User: The target is UDP-N-acetylglucosamine transferase subunit ALG13.

Target sequence: MARLLVTVGMGPWPFDRLIEGVAPLCAAHEVFVQTGTSAVTPPCPHAPFLPLDDLRRRLAAADVVITHAGNTVRLVQRLGRVPVAVAREAARGEMGNDHQVEYLREEERSGRVVAVWDVAELPAVVAAHPRRQHLLLAERPLPGPVDGERLAATLDALCARLVR

Starting binder: SMLKLFIGTVRIVVVLTDKEGNEEVHEVDIKVRIWAKDAQAIIDNVHDKVLETLSKLFDGEVKVFVSIDIDYN

Folding the sequences together gives this model.
Amino acid sequence: MARLLVTVGMGPWPFDRLIEGVAPLCAAHEVFVQTGTSAVTPPCPHAPFLPLDDLRRRLAAADVVITHAGNTVRLVQRLGRVPVAVAREAARGEMGNDHQVEYLREEERSGRVVAVWDVAELPAVVAAHPRRQHLLLAERPLPGPVDGERLAATLDALCARLVR
Amino acid sequence: SMLKLFIGTVRIVVVLTDKEGNEEVHEVDIKVRIWAKDAQAIIDNVHDKVLETLSKLFDGEVKVFVSIDIDYN
């Protein structure tokens, strides 16, 4: 039995496939699901949106985080942990393109996530996660993002121009 | 379609790979207040502009990933 946090992200895209995929875990583990705009509700405690402070507390307390291929991946990594991640797919109508698939492949290649491409595998992946995370972090921990203050300033200026 | 107001945070992850294969990963989040037809348009526009700009500035491969978290309320 483990404490699981599942998130679909704070964007406007539903992720019913992920919520359905984690439903079998709700009986075997202590699970909380952030459902976002999804139509499906899991058979365990859930809420559509979480204040950032609550999200951070739940991230810190979880044994395993299962999330979409978005911002929460980095939040988990900054805690020194390896998230389990599932990407939205354009062919399934989950987003307008495969941006999350490409991001998940990059993170998987670098050893920074455990990528799950078939949600039916989630129960087995969760069961193996403590050992898999230990091996990933010990074998070759990747450095976090490099200090990008100059890059961030450039991107801030560019994005400010784009949003006007 | 009609423009809508989006308030939230855009997160940008950039992977830079030089000619020798060395990688750097950079990230930034930016609070935004944006009129757009939908959230996908925001992601695509930010992605394309960031990629175009950085590809001119960096001698190597540039990968850009963009996500958005919306303030609901």

Expert: All structures and binding effects here are computational predictions, not experimental measurements.

User: The binder substitution A39Y would impair recognition of the target. True?

Expert: True, predicted recognition is severely impaired. A39, in the binder's helix, rests against target P12 and W13. Tyrosine probably cannot fit there, though the design has no reliable pose to confirm that.

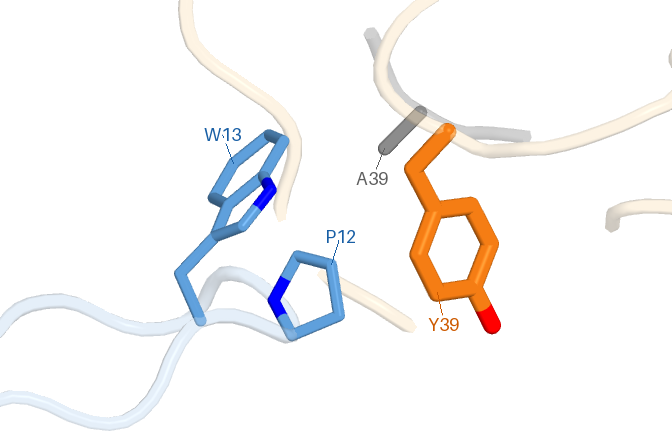
A39Y beside target P12 and W13, with the old side chain gray, the new one orange and target residues blue. Each close-up shows one of several predicted models, with close polar atoms joined by dashes; the description keeps to bonds found in a majority of the models.

User: Does Y72R retain, exceed or fall short of the binding of the reference, the best design so far?

Expert: It is predicted to fall far short. The binder's loop residue Y72 touches target M10 and F49 and hydrogen-bonds to the G11 backbone. With arginine, no dependable pose emerges, suggesting that this greasy patch needs a ring.

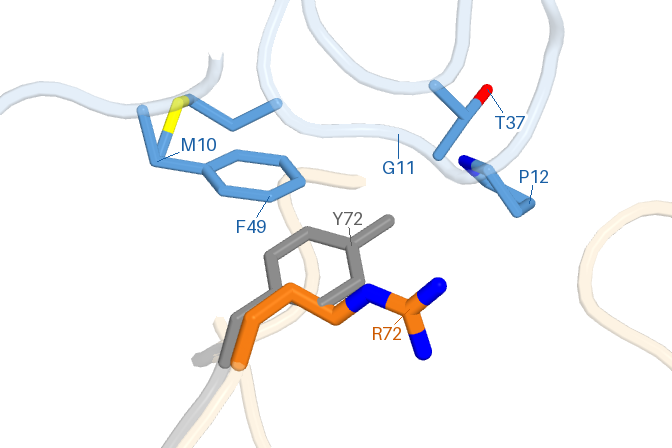
Y72R, overlaid on the earlier pose, with target M10, G11 and F49.

User: What does L51H do to binding?

Expert: Nothing notable; predicted binding holds steady. Neither residue at this helix position keeps contact with the target. The starting design remains the reference.

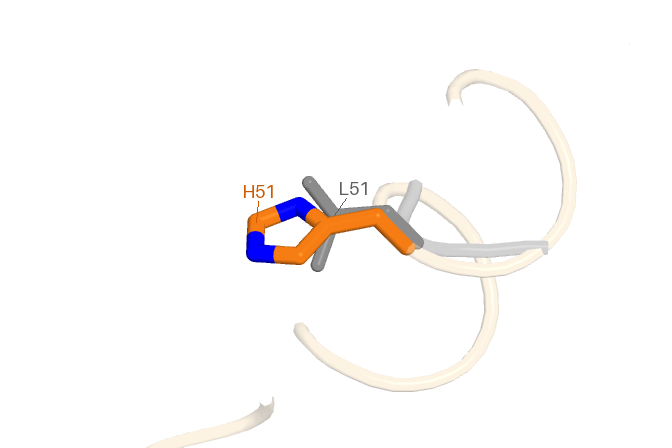
L51H, with no target residue close enough to draw.

User: Any binding penalty from H26M with D29H?

Expert: Yes, a large predicted penalty. On the binder's third strand, H26 lies against target L151, while D29 grazes target D156. The design cannot be placed reliably, and neither substitution can be blamed alone.

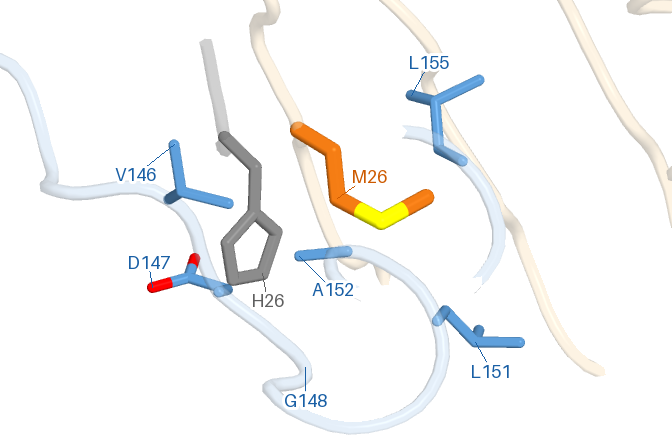
H26M near target L151, A152 and L155.

User: V15A would impair recognition. True?

Expert: True, modelled recognition drops sharply. V15, on the binder's second strand, leans on target E106. Alanine may be too short to do so, although no trustworthy pose shows this.

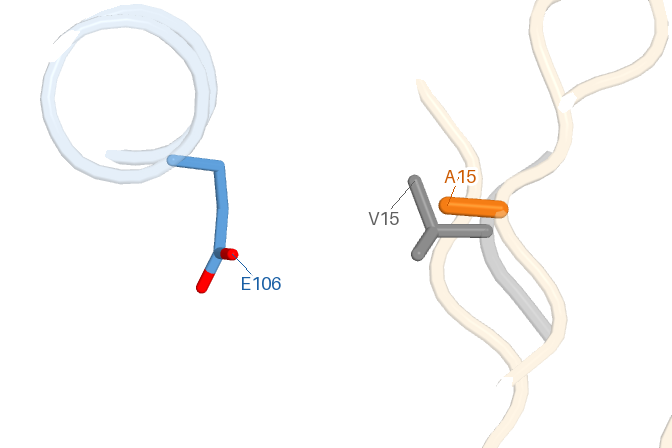
V15A beside target E106.

User: Determine whether I12V with V14M retains, exceeds or falls short of the reference's binding.

Expert: It falls short in the prediction. These second-strand residues lose their light contacts, I12 with target L155 and C159, and V14 with target L151 and L155. New contacts through binder V25 and L54 apparently do not compensate.

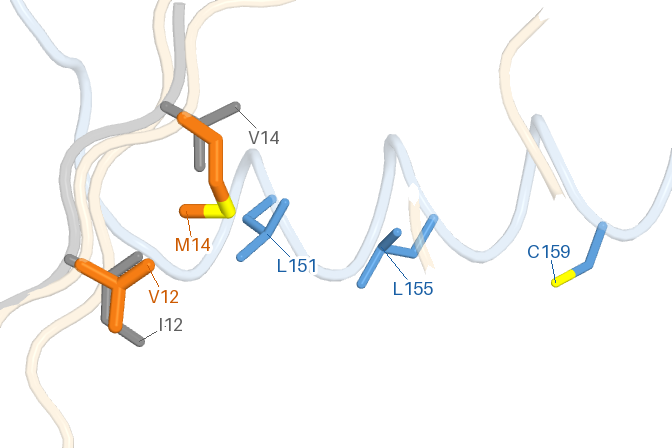
I12V and V14M near target L151, L155 and C159.

User: What does S67D do to binding?

Expert: It strengthens predicted binding, and this design becomes the reference. On the binder's fourth strand, serine only brushes target G70 and N71. Aspartate settles against both and hydrogen-bonds to the N71 backbone, plausibly because a carboxylate is a good acceptor for a backbone NH. Binder R11 also moves its hydrogen bond from that residue's side chain to its backbone.

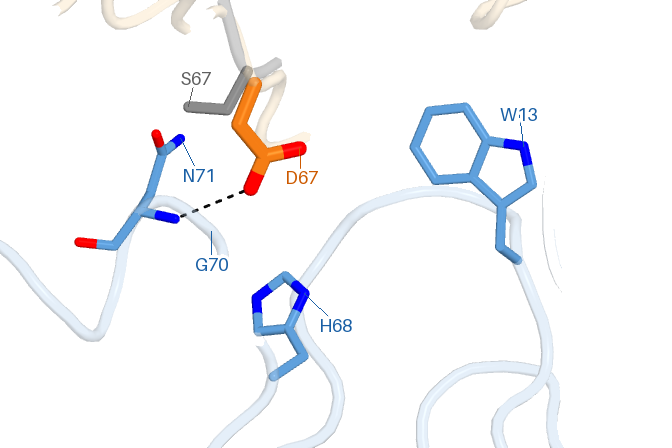
S67D with target H68, G70 and N71.

User: Any penalty from V15E with I68L?

Expert: Yes, a heavy computed penalty. Binder E15 gains a salt bridge to target R112 but brings negative charge close to E106 and E107. On the binder's fourth strand, L68 only skims target W13, where isoleucine sits snugly. Repulsion, looser packing or both could be responsible.

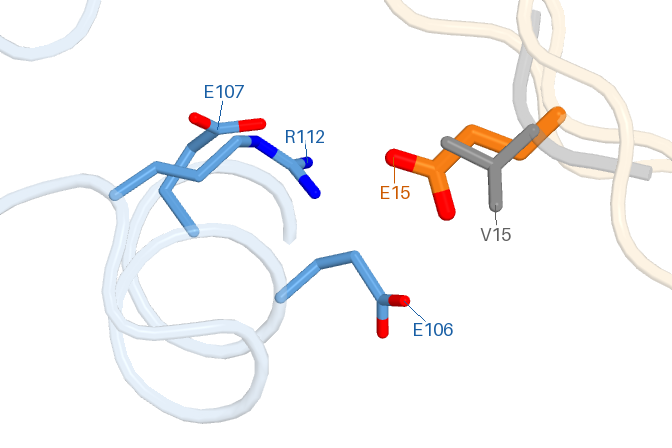
V15E among target E106, E107 and R112.

User: I30T with Y72F would impair recognition. True?

Expert: True, recognition is expected to suffer. Binder position 30, on the third strand, loses contact with target C159. F72 still meets target F49 but lacks tyrosine's hydrogen bonds to the M10 and G11 backbone, and the pose shifts. This design cannot separate the two effects.

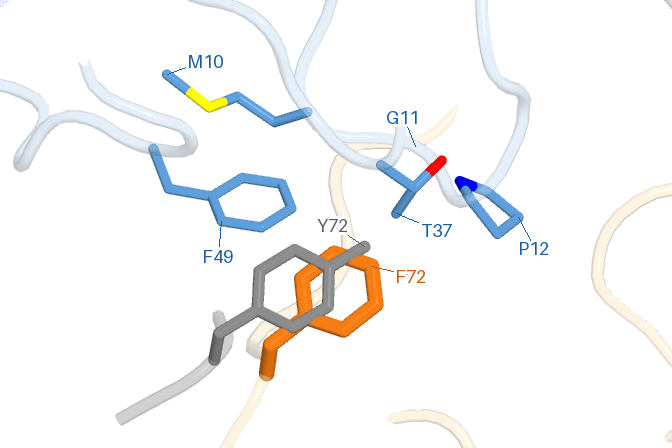
Y72F near target M10, G11 and F49.

User: Does V50T with L54D retain, exceed or fall short of the reference's binding?

Expert: It falls far short, as modelled. In the binder's helix, V50 contacts target L158, whereas T50 merely grazes target L151 and T154. D54 reaches target R150, while L54 has no steady partner. Polar side chains probably suit this leucine-rich target helix poorly.

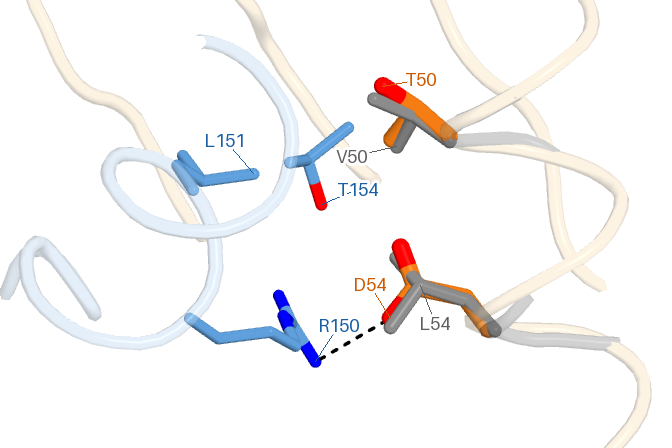
V50T and L54D, with the old binder overlaid on the new pose, near target R150, L151 and T154.

User: What does A39S do to binding?

Expert: It greatly weakens predicted binding. Serine still touches target P12 and W13, though binder H47 loses target H99. Burying a hydroxyl may be costly; together with A39Y, this suggests that the position must be both small and nonpolar.

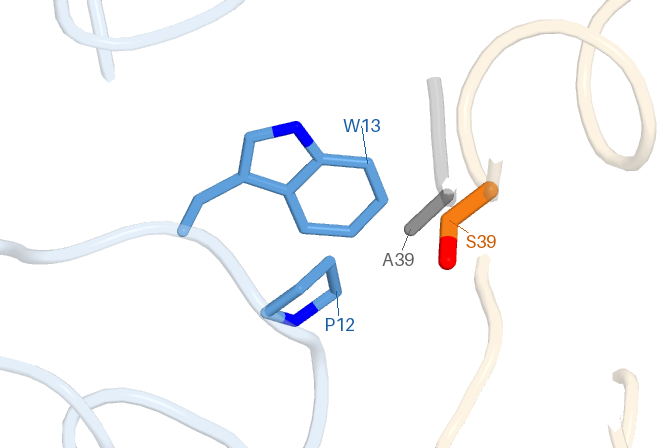
A39S against target P12 and W13.

User: Any penalty from E27D?

Expert: None; it is a predicted bonus, and E27D joins S67D in the reference. Either acid on the binder's third strand forms salt bridges with target R74 and R78, so local contacts do not explain the gain. The shorter side chain may help the binder settle, as V25, I34 and V50 gain contacts with target P143, L162 and L155, respectively.

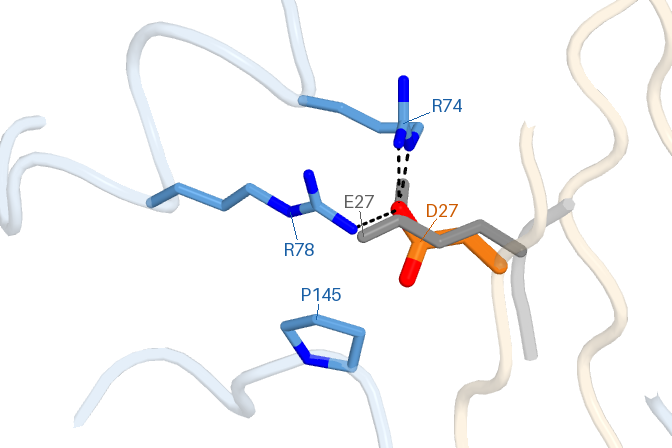
E27D with target R74, R78 and P145.

User: I30V would impair recognition. True?

Expert: Not true; predicted recognition stays steady. Valine gives up target L155 but keeps C159, so a smaller hydrophobic residue seems sufficient. The reference keeps I30.

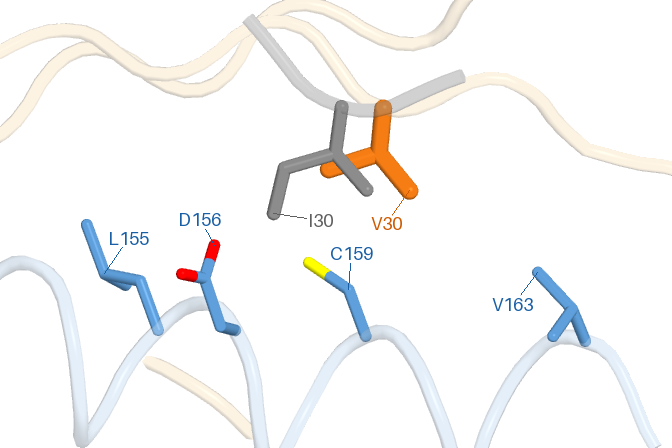
I30V near target L155 and C159.

User: Determine how D67P binds relative to the reference.

Expert: Its computed binding falls far short. Proline touches target G70 and Y103, and a backbone-to-backbone hydrogen bond forms with N71, but the carboxylate is gone. The pose shifts, and binder H47 parts from target H99. Proline's rigid ring may also strain the strand.

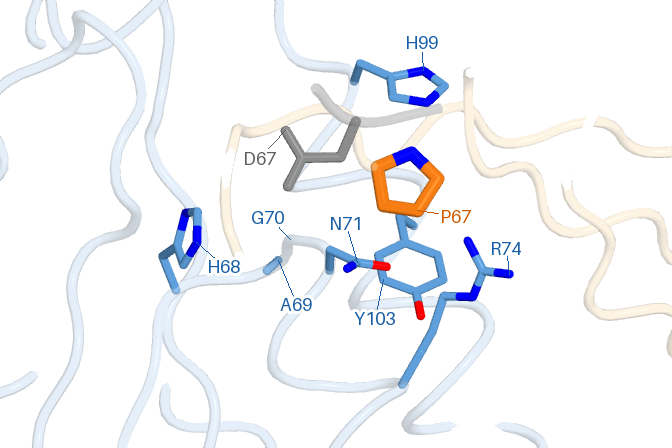
D67P with target G70, N71 and Y103.

User: What does I12E with I30V do to binding?

Expert: It sharply weakens modelled binding. Both positions lose their hold on the target's L155 and C159 patch, and binder V66 loses its backbone hydrogen bond to target H99. Since I30V alone is tolerated, the likely cause is I12E, which puts a charge by a hydrophobic surface.

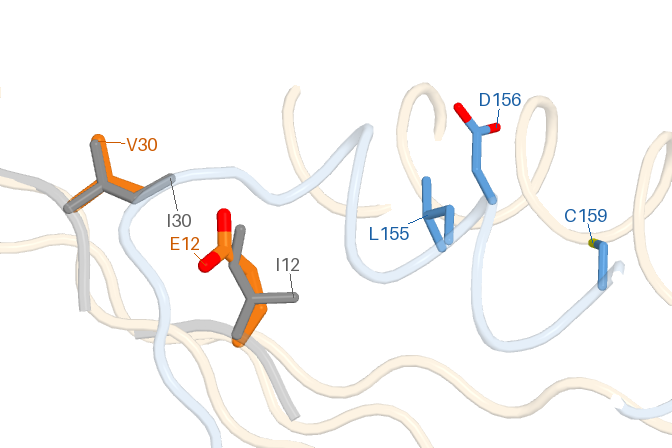
I12E and I30V near target L155, D156 and C159.

User: Any penalty from D67N?

Expert: Yes, a large one is predicted. Asparagine still lies against target G70 and N71 but loses the hydrogen bond to the N71 backbone. Its shape is close to aspartate's, which suggests that the charged carboxylate is what matters.

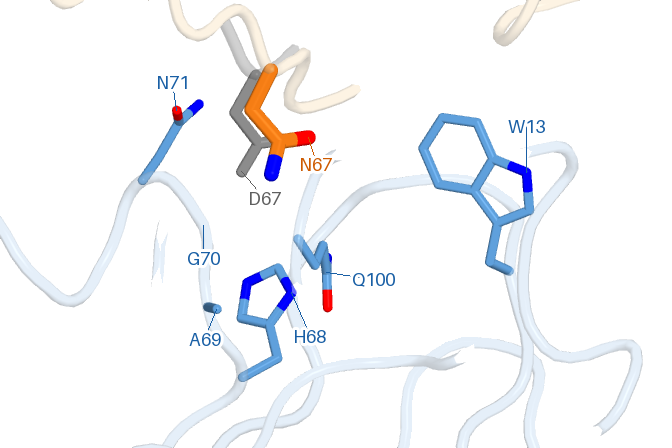
D67N beside target G70 and N71.

User: Y72F alone would impair recognition. True?

Expert: Not true; computed recognition holds, and the reference keeps Y72. Phenylalanine stays on target F49 without the hydrogen bonds to M10 and G11, so the ring seems more important than the hydroxyl. This also points to I30T as the problem in the earlier pair, although the reference has since changed.

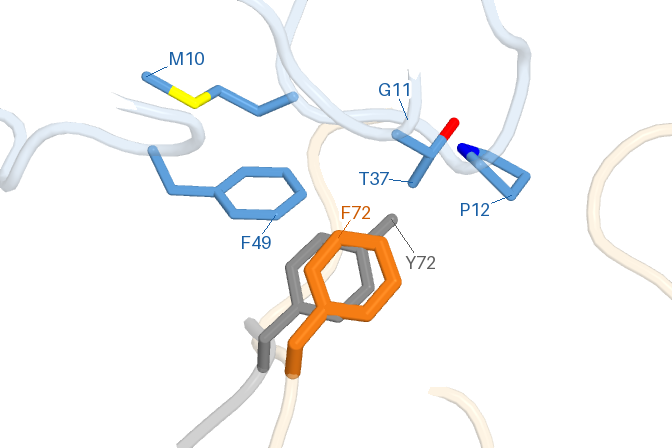
Y72F with target M10, G11 and F49.

User: Does R11G with V25R retain, exceed or fall short of the reference's binding?

Expert: It is predicted to exceed it, and both substitutions enter the reference. On the binder's third strand, V25 touches target P143, whereas R25 forms salt bridges with target E106 and E107 and a hydrogen bond with S110, despite the nearby positive R112. On the second strand, glycine gives up most of R11's contact with target N71. The new charge pairing is a plausible cause, but neither substitution is tested alone.

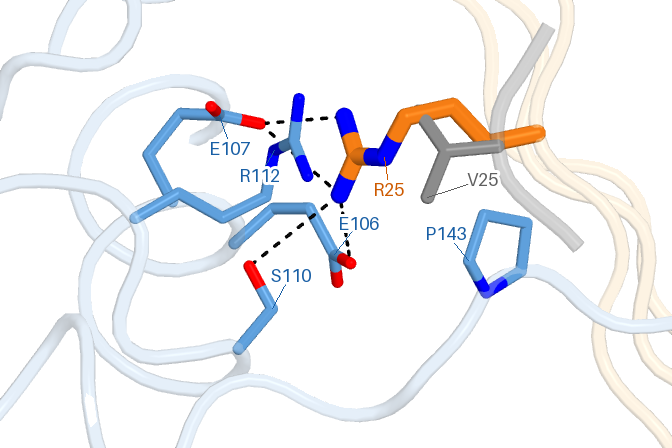
V25R among target E106, E107, S110 and R112.

User: What does V13Y with N45D do to binding?

Expert: Nothing notable is predicted, so the reference stands. On the binder's second strand, Y13 keeps valine's contact with target R74, adds Y103 and E107, and hydrogen-bonds to R112. In the helix, D45 newly brushes target L162. However, binder R25, D27 and D29 each lose a salt bridge, perhaps cancelling the gains.

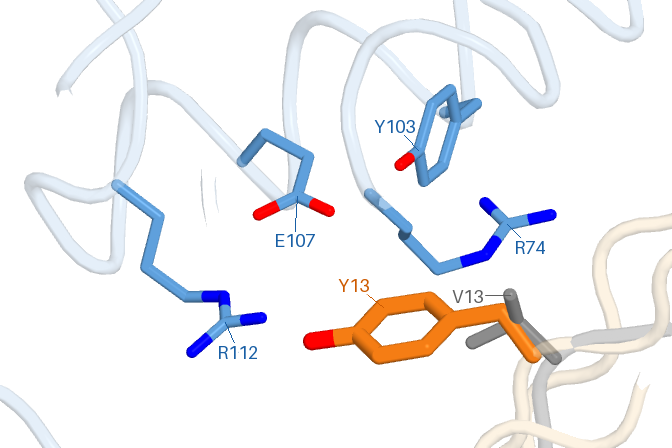
V13Y with target R74, Y103, E107 and R112.

User: Which design is best overall?

Expert: The one carrying R11G, V25R, E27D and S67D, which has a confidently modelled interface and is predicted to bind far better than the start.

Its sequence: SMLKLFIGTVGIVVVLTDKEGNEERHDVDIKVRIWAKDAQAIIDNVHDKVLETLSKLFDGEVKVFVDIDIDYN

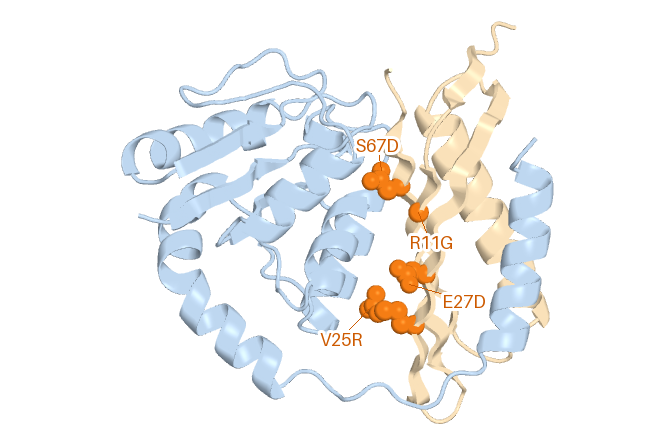
The final complex, with the target pale blue, the binder pale orange and side chains that differ from the start as orange spheres.

User: What does this target want from a binder?

Expert: The predictions favor a fourth strand anchored by hydrogen bonds, with binder V66 bonding to target H99, I70 to target M10, and aspartates at 67 and 69 to target N71. Nearby, they favor a small nonpolar residue at binder 39 against target P12 and W13, and an aromatic ring at binder 72 against target F49.

They also favor complementary charges on the third strand, with aspartate at 27 facing target R74 and R78 and, alongside R11G, arginine at 25 facing target E106 and E107. Valine suits binder 15, and hydrophobic residues appear preferable at 12, 30 and 50, along the target helix bearing L155, L158 and C159, though that evidence comes mostly from paired substitutions.

On the binder, the predictions argue against bulk or polarity at 39, alanine at 15, arginine at 72, replacing the aspartate at 67, and polar substitutions in the hydrophobic patch facing that target helix.